An arginine stands out in this site, a positive charge on a helix next to a patch of leucines and aromatic rings. It belongs to the target, an ester cyclase from Chitinophagaceae, and the binder is a 91-residue minibinder with three helices.

Target sequence: MRSLPKVYLLSLLMAPGILHAQSTTNSNKKEIVMNTTQQNKEVVRQLFEQGLNKRNLDLAKELVSDEFTGVQGKKGGAAFVEPVLPLIKAFPDIQWNVVDLIGEGDKVVFHWKWQGTQSDTWITLPASGKTITNEGMGIMTVKEGKVISAQVLTDRLGFLQAMEVLPADVNVLYNRKAQMQH

Starting binder: SIPEELLEFIKRLYAALAYFRDDPFGGNDDENLLNYLIKMYELVRELVEEVEEENEDDGDNSEELEEVEELFEDLRELYEEVLEEQRRRRR

Co-folded model of the target and the binder:
Amino acid sequence: MRSLPKVYLLSLLMAPGILHAQSTTNSNKKEIVMNTTQQNKEVVRQLFEQGLNKRNLDLAKELVSDEFTGVQGKKGGAAFVEPVLPLIKAFPDIQWNVVDLIGEGDKVVFHWKWQGTQSDTWITLPASGKTITNEGMGIMTVKEGKVISAQVLTDRLGFLQAMEVLPADVNVLYNRKAQMQH
Amino acid sequence: SIPEELLEFIKRLYAALAYFRDDPFGGNDDENLLNYLIKMYELVRELVEEVEEENEDDGDNSEELEEVEELFEDLRELYEEVLEEQRRRRR
Repeated sequence: MRSLPKVYLLSLLMAPGILHAQSTTNSNKKEIVMNTTQQNKEVVRQLFEQGLNKRNLDLAKELVSDEFTGVQGKKGGAAFVEPVLPLIKAFPDIQWNVVDLIGEGDKVVFHWKWQGTQSDTWITLPASGKTITNEGMGIMTVKEGKVISAQVLTDRLGFLQAMEVLPADVNVLYNRKAQMQH
Repeated sequence: SIPEELLEFIKRLYAALAYFRDDPFGGNDDENLLNYLIKMYELVRELVEEVEEENEDDGDNSEELEEVEELFEDLRELYEEVLEEQRRRRR
């Protein structure tokens, strides 16, 4: 009995869980029950701030729908989280700073900046000690409290250049190839 | 040494291709980055082939060359995977 606070029975309450079983008739009701757009923005905020930034990857997976499609047709929260793991490993102090969130209907537009220091191996590249900053913007679709799709534009070339993966290496390869042809 | 430099380029290109492949947000259509990585791959492949040919003639088989060959095979498999997936996504 007492193992079910209302909030739940809400659970129910909780699930309806937001105390809909109780009559509310004033401004307190509005503060308790966020509108759908505010709820969607909170999902996206929690994904970055409470999920990824705090390394609560179970929460991050739960905030992503089983219908989310990642790379190679993989589905669900694992499809979202697992590709991020190499970055977290290489930059253990990485933090996504959510700069802005704009909600409309089932869409949430986000803007984040992240920073981190490469103090461990990134894929094939040993720790460099470099402090990297990066920036991204995108749009997520949220349904039933879960992210179902995402499109993200990030400075991918700038990241690879800051990691010294691109273009100084290209100049060396280009010169070597030219020498081979003579 | 050239095998050491080539090993570094293979590692870097592998990381860049893996990063490109594993975008968790599903919408990575950066054609300019992909075209750049394709050009880098072709240059690396040609250099690996030259280094292999030069060492066949000398009969020398250094530990660095063996590592280059192993990592280049991994790189080639990743590269082909990326190209196949990109062709599917663009249809």

All structures here are predicted, and each mutation's effect is inferred from those models rather than measured. Each step mutates the parent, the best design so far.

## Step 1: positions 27, 36 and 43

The binder gets glutamine in place of Gly27, a loop residue with no steady contact. Helix 2 gets lysine in place of Tyr36, which lies against the target's Leu166 and Val170, and valine in place of Leu43, which touches the target's Leu173.

The modelled interaction gets stronger, and this becomes the parent. Gln27 grazes the target's Ala150 and Gln151, Lys36 meets its Leu157, and Val43 reaches its Tyr174 as well as Leu173. Helix 2 may sit more snugly, but no single mutation can take the credit.

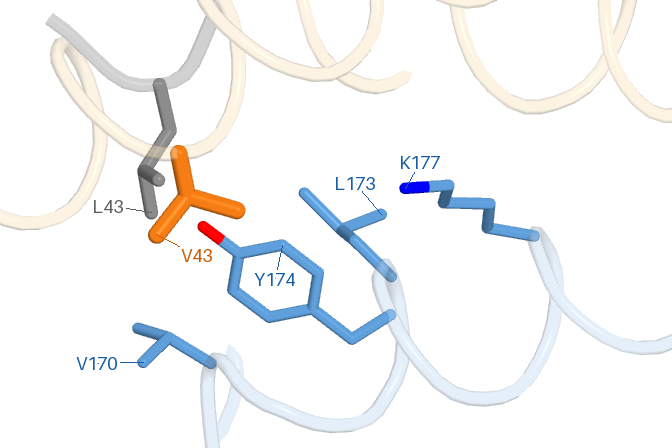
Valine in place of Leu43 near the target's Leu173 and Tyr174, with the old side chain gray, the new one orange and target residues blue. Throughout, dashed lines are the polar contacts of just the one model drawn; the text goes by what most predictions agree on, which may be fewer bonds.

## Step 2: position 28

The loop takes proline in place of Asn28, which has no lasting contact with the target.

This design is predicted to bind better and is carried forward. Pro28 rests on the target's Leu153, and the binder's Pro24 and Phe25 gain contacts, though some with the target's Arg156 are lost. Proline probably helps by stiffening the loop while offering a nonpolar ring to the leucine.

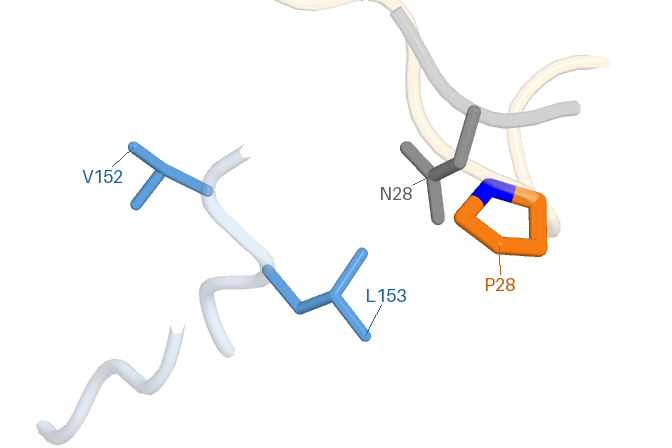
Proline in place of Asn28, with the target's Val152 and Leu153.

## Step 3: positions 2, 19 and 54

Helix 1 gets valine in place of Ile2, which touches the target's Met180, and histidine in place of Tyr19, which nestles among the target's Trp122, Arg156, Phe159 and Leu160. Helix 2 gets alanine in place of Glu54, which has no steady partner.

The result is a large predicted loss, so the parent stays. Val2 and His19 keep the same neighbours, while the loop gives up its newest contacts at Pro24 and Phe25. The smaller, more polar histidine may fill this largely hydrophobic patch poorly, although it is not tested alone.

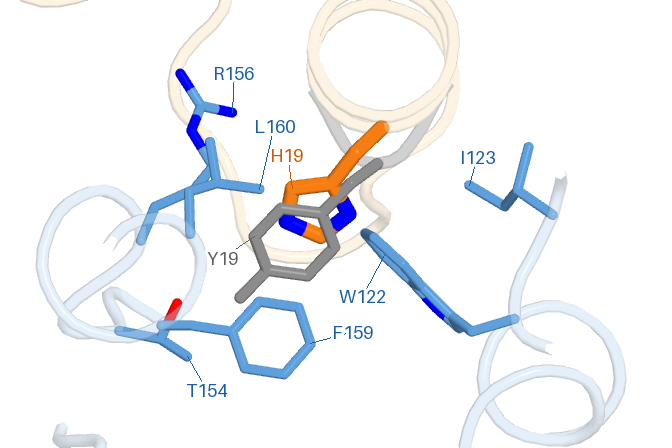
Histidine in place of Tyr19, with the target's Trp122, Arg156, Phe159 and Leu160.

## Step 4: positions 19, 27 and 36

Here the binder has glycine in place of Tyr19, valine in place of Gln27 and phenylalanine in place of Lys36. In the parent, Tyr19 fills the patch just described, Gln27 hydrogen-bonds to the target's Val152 and Thr154, and Lys36 touches the target's Leu157.

The modelled interaction gets far weaker, and the mutations are dropped. The binder cannot be placed reliably, so there are no new contacts to read. Losing both an aromatic ring and a hydrogen-bonding amide is a plausible cause.

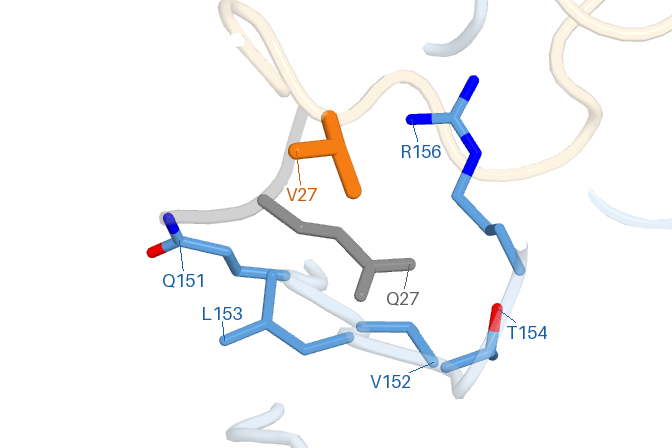
Valine in place of Gln27, with target residues Gln151 to Thr154 and Arg156.

## Step 5: position 89

Helix 3 gets isoleucine in place of Arg89, which makes no steady contact with the target.

The variant is predicted to bind worse and is set aside. Ile89 finds no partner either, yet the binder's Gly26 and Gln27 lose hydrogen bonds to the target's Gln151 and Val152. The contacts do not explain how so distant a mutation does this.

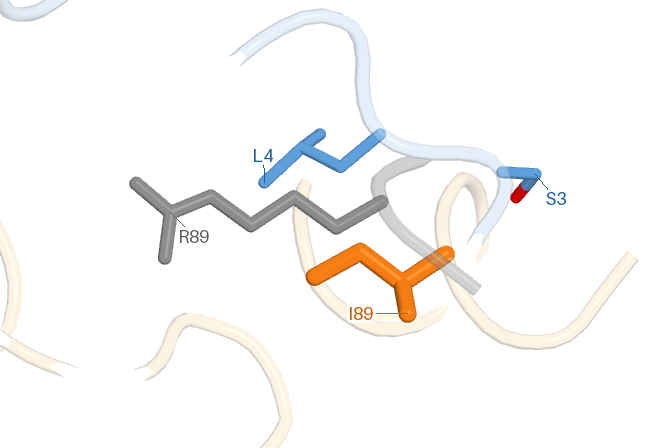
Isoleucine in place of Arg89, with the old binder laid onto the new pose and the target's Ser3 and Leu4.

## Step 6: positions 2, 24 and 43

The mutations are tyrosine in place of Ile2, tryptophan in place of Pro24 and leucine in place of Val43. On the target, Ile2 touches Met180, Pro24 touches Gly70, Val71 and Pro83, and Val43 touches Leu173 and Tyr174.

Together they give a predicted loss and are not kept. Trp24 enters a hydrophobic pocket that includes the target's Leu52, Phe80, Trp96 and Trp112. However, the loop loses hydrogen bonds to the target's Gln151 and Val152, the binder's Asp29 loses a salt bridge to Arg156, and Leu43 no longer reaches Tyr174. Filling the pocket this way may pull the loop out of position.

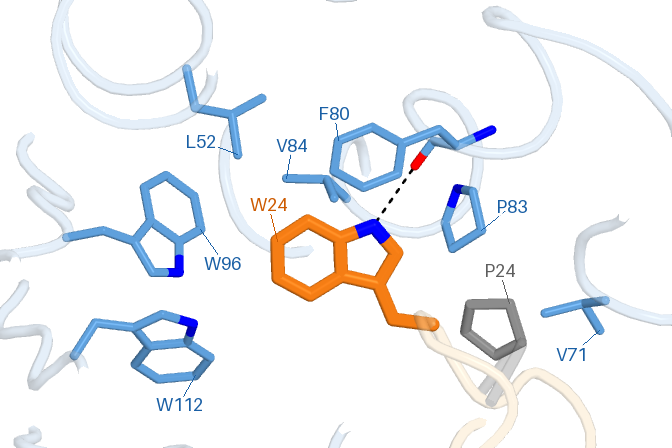
Tryptophan in place of Pro24, with the target's Leu52, Phe80, Trp96 and Trp112.

## Step 7: positions 27, 33 and 50

This step puts tyrosine in place of Gln27, which bonds to the target's Val152 and Thr154. Helix 2 gets valine in place of Leu33, which lies against the target's Arg156, and serine in place of Glu50, which hydrogen-bonds to the target's Gln181.

Predicted binding is much worse, and the parent stands. Tyr27 only leans on the target's Leu153, Val33 moves to its Leu157, and Ser50 has no steady contact. The lost hydrogen bonds are likely suspects, since a glutamine amide can pair with a strand backbone in ways a ring cannot.

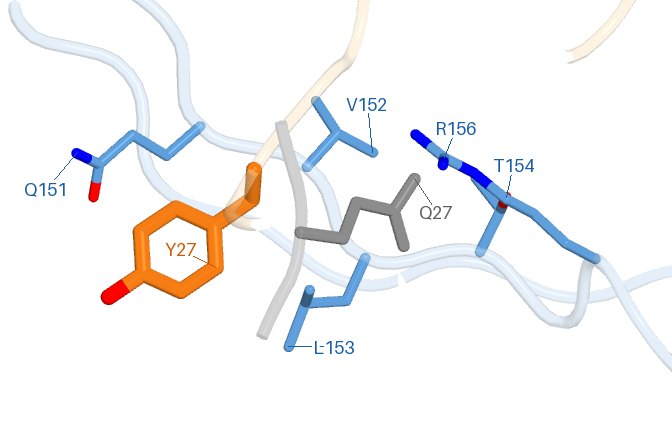
Tyrosine in place of Gln27, with target residues Gln151 to Thr154 and Arg156.

## Step 8: positions 2, 47 and 89

The binder takes tyrosine in place of Ile2, aspartate in place of Leu47 and isoleucine in place of Arg89. Ile2 and Leu47 both touch the target's Met180, Leu47 also touches its Lys177, and Arg89 has no partner.

The modelled interaction weakens, so the parent is unchanged. Asp47 forms a salt bridge with Lys177, but neither it nor Tyr2 holds on to Met180. An exposed ion pair may be a poor trade for nonpolar packing, though Ile89 already gives a predicted loss alone.

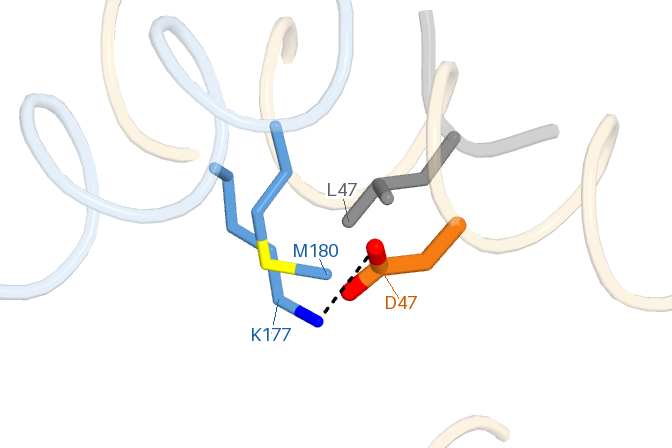
Aspartate in place of Leu47, with the target's Lys177 and Met180.

## Step 9: positions 15, 25 and 36

Next come leucine in place of Ala15, tyrosine in place of Phe25 and arginine in place of Lys36. Ala15 sits against the target's Trp122, Ile123 and Leu125, Phe25 against its Phe68, Phe80, Ala150 and Val152, and Lys36 against its Leu157.

This is a predicted loss and is discarded. The binder shifts: Leu15 only brushes the target, Tyr25 moves to the target's Pro83 and Trp122, and Arg36 adds its Val170. Leucine may be too bulky for alanine's spot, and a hydroxyl may suit Phe25's nonpolar surroundings poorly.

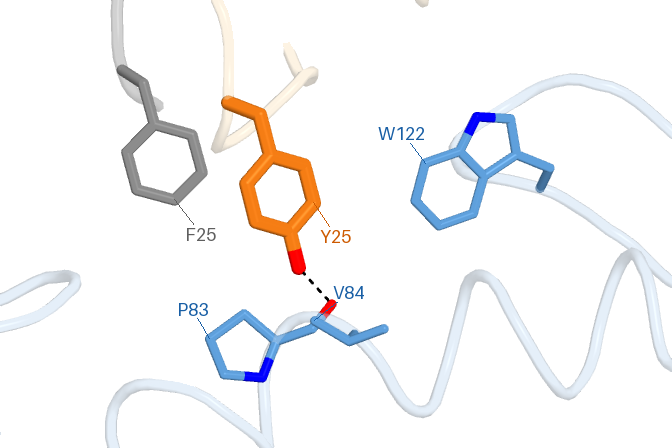
Tyrosine in place of Phe25, with the old binder laid onto the new pose and the target's Pro83, Val84 and Trp122.

## Step 10: positions 23, 26 and 63

The loop gets proline in place of Asp23, which forms a salt bridge with the target's Arg156, and proline in place of Gly26, whose backbone bonds to the target's Gln151. Helix 3 gets alanine in place of Glu63, which has no steady contact.

A predicted gain makes this the new parent. Pro26 rests on the target's Phe68 and Ala150 and pairs backbone to backbone with its Val152. Pro23 makes only glancing contact, and Ala63 none. The binder's Phe25 now occupies the pocket by the target's Phe48, Trp96 and Trp112. A stiffer loop may seat the ring while keeping hydrogen bonds to the strand, though the mutations are not separated.

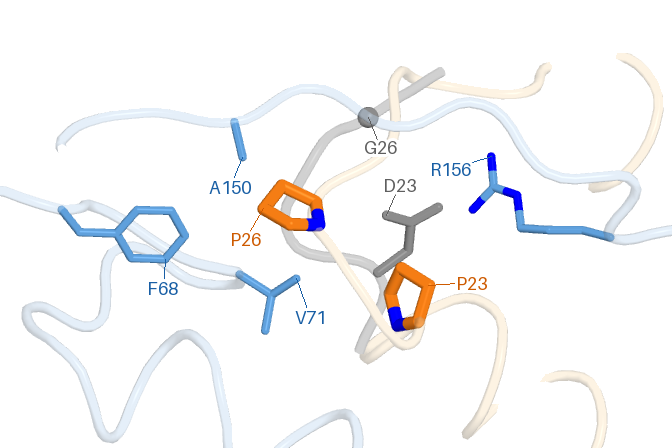
Prolines in place of Gly26 and Asp23, with the old binder laid onto the new pose and the target's Phe68, Val71, Ala150 and Arg156.

## Step 11: position 50

Helix 2 gets aspartate in place of Glu50, which pairs with the target's Lys177 and Gln181.

Predicted binding is about the same, and the parent is retained. Asp50 keeps the salt bridge but loses the bond to Gln181, suggesting that this bond matters little.

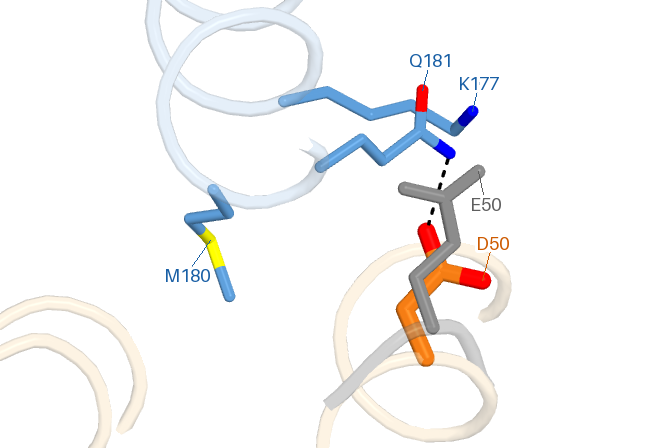
Aspartate in place of Glu50, with the target's Lys177, Met180 and Gln181.

## Step 12: positions 19, 26 and 36

The binder gets tryptophan in place of Tyr19, alanine in place of Pro26 and leucine in place of Lys36. On the target, Tyr19 fills the Trp122 patch, Pro26 meets Phe68, Ala150 and Val152, and Lys36 touches Leu157.

The modelled interaction hardly changes, and the parent stays. Trp19 keeps tyrosine's neighbours, Ala26 moves to the target's Gly70, and Leu36 to its Val170. The patch seems to accept another large aromatic, though gains and losses could be cancelling.

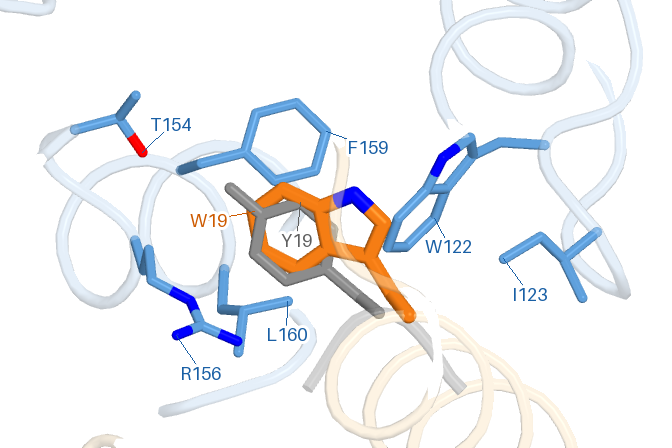
Tryptophan in place of Tyr19, with the target's Trp122, Arg156, Phe159 and Leu160.

## Step 13: position 39

Helix 2 takes isoleucine in place of Lys39, which has no steady partner.

There is no clear predicted gain or loss, so it is not adopted. Ile39 just skims the target's Val170 and Tyr174, probably burying too little surface to matter.

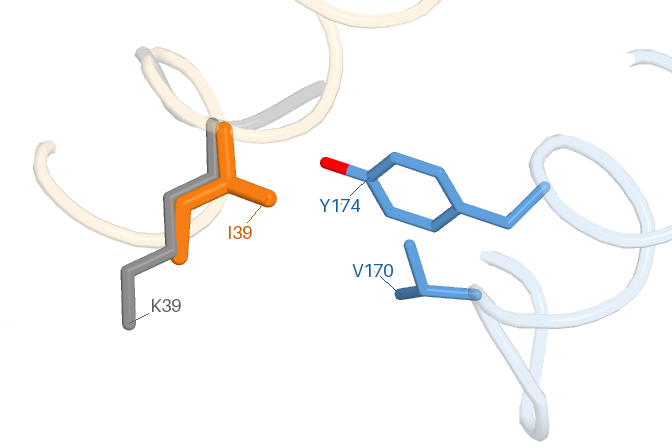
Isoleucine in place of Lys39, with the target's Val170 and Tyr174.

## Step 14: position 54

The mutation is arginine in place of Glu54, which brushes the target's Met180.

The variant is predicted to bind about as well as the parent, which remains. Arg54 hydrogen-bonds to the backbone of Met180, but at this edge water probably competes for the bond.

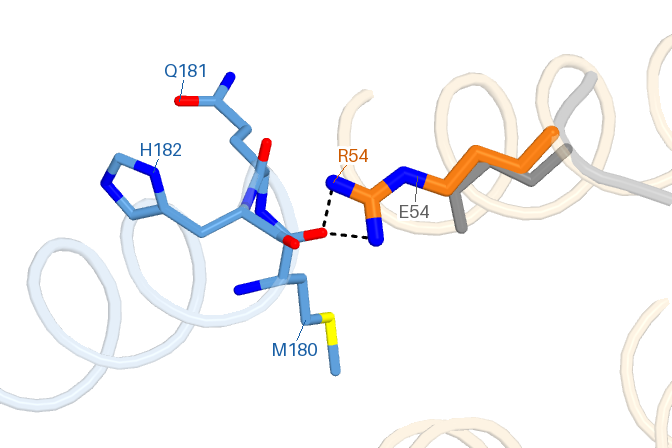
Arginine in place of Glu54, with the target's Met180, Gln181 and His182.

## Step 15: positions 9, 50 and 74

This step has leucine in place of Phe9, aspartate in place of Glu50 and lysine in place of Asp74. Phe9 lies on the target's Leu173 and Arg176, Glu50 pairs with its Lys177 and Gln181, and Asp74 has no steady contact.

The modelled interaction stays roughly level, and the parent is kept. Leu9 touches the target's Arg176 and Met180, Asp50 keeps only Gln181, and the binder's Glu5 loses its salt bridge to Arg176. These ion pairs appear dispensable here.

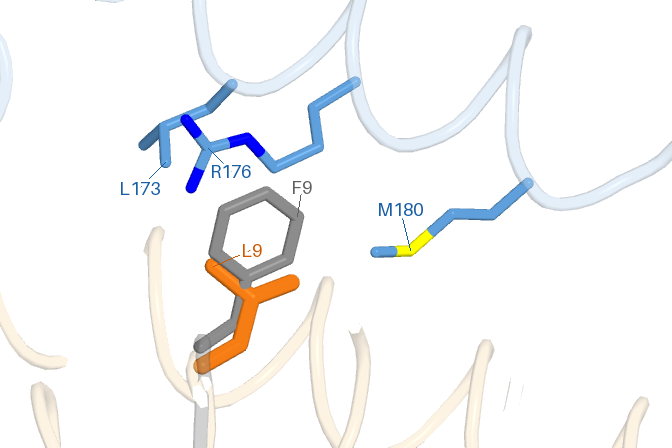
Leucine in place of Phe9, with the target's Leu173, Arg176 and Met180.

## What the target wants

The best design comes from step 10, with a confidently modelled interface, and is predicted to bind far better than the start. It carries Pro23, Pro26, Gln27, Pro28, Lys36, Val43 and Ala63.

Final binder: SIPEELLEFIKRLYAALAYFRDPPFPQPDDENLLNKLIKMYEVVRELVEEVEEENEDDGDNSAELEEVEELFEDLRELYEEVLEEQRRRRR

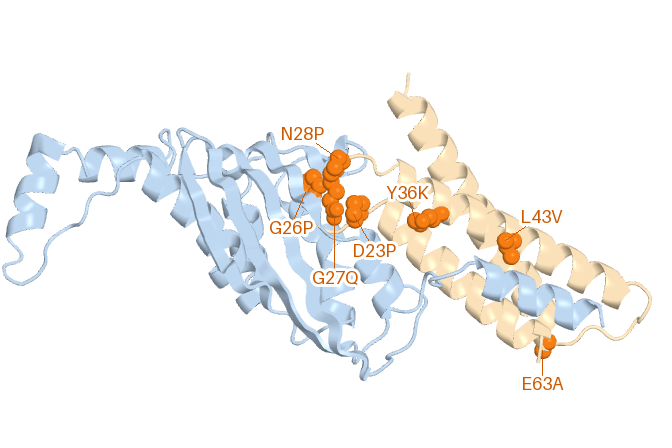
The final complex, with the target pale blue, the binder pale orange and side chains that differ from the start as orange spheres.

The predictions favor a proline-rich binder loop that puts Phe25 into the target's aromatic pocket and lets Gln27 hydrogen-bond to the target's Thr154 and Arg156. Of the adopted mutations, only Pro28, against the target's Leu153, is shown to help alone.

On helix 1, they favor a large aromatic at position 19 for the target's Trp122 patch, and a small side chain at 15. On helix 2, they favor nonpolar residues at 43 and 47 against the target's Leu173, Tyr174 and Met180. Binder positions 39 and 54 look tolerant, and either acid serves at 50.

They disfavor shrinking Tyr19, replacing Gln27 with valine or tyrosine, enlarging positions 15, 24 or 25, and charging position 47, although each of these is seen only alongside other mutations. Isoleucine at 89 gives a predicted loss by itself, for reasons the contacts leave open.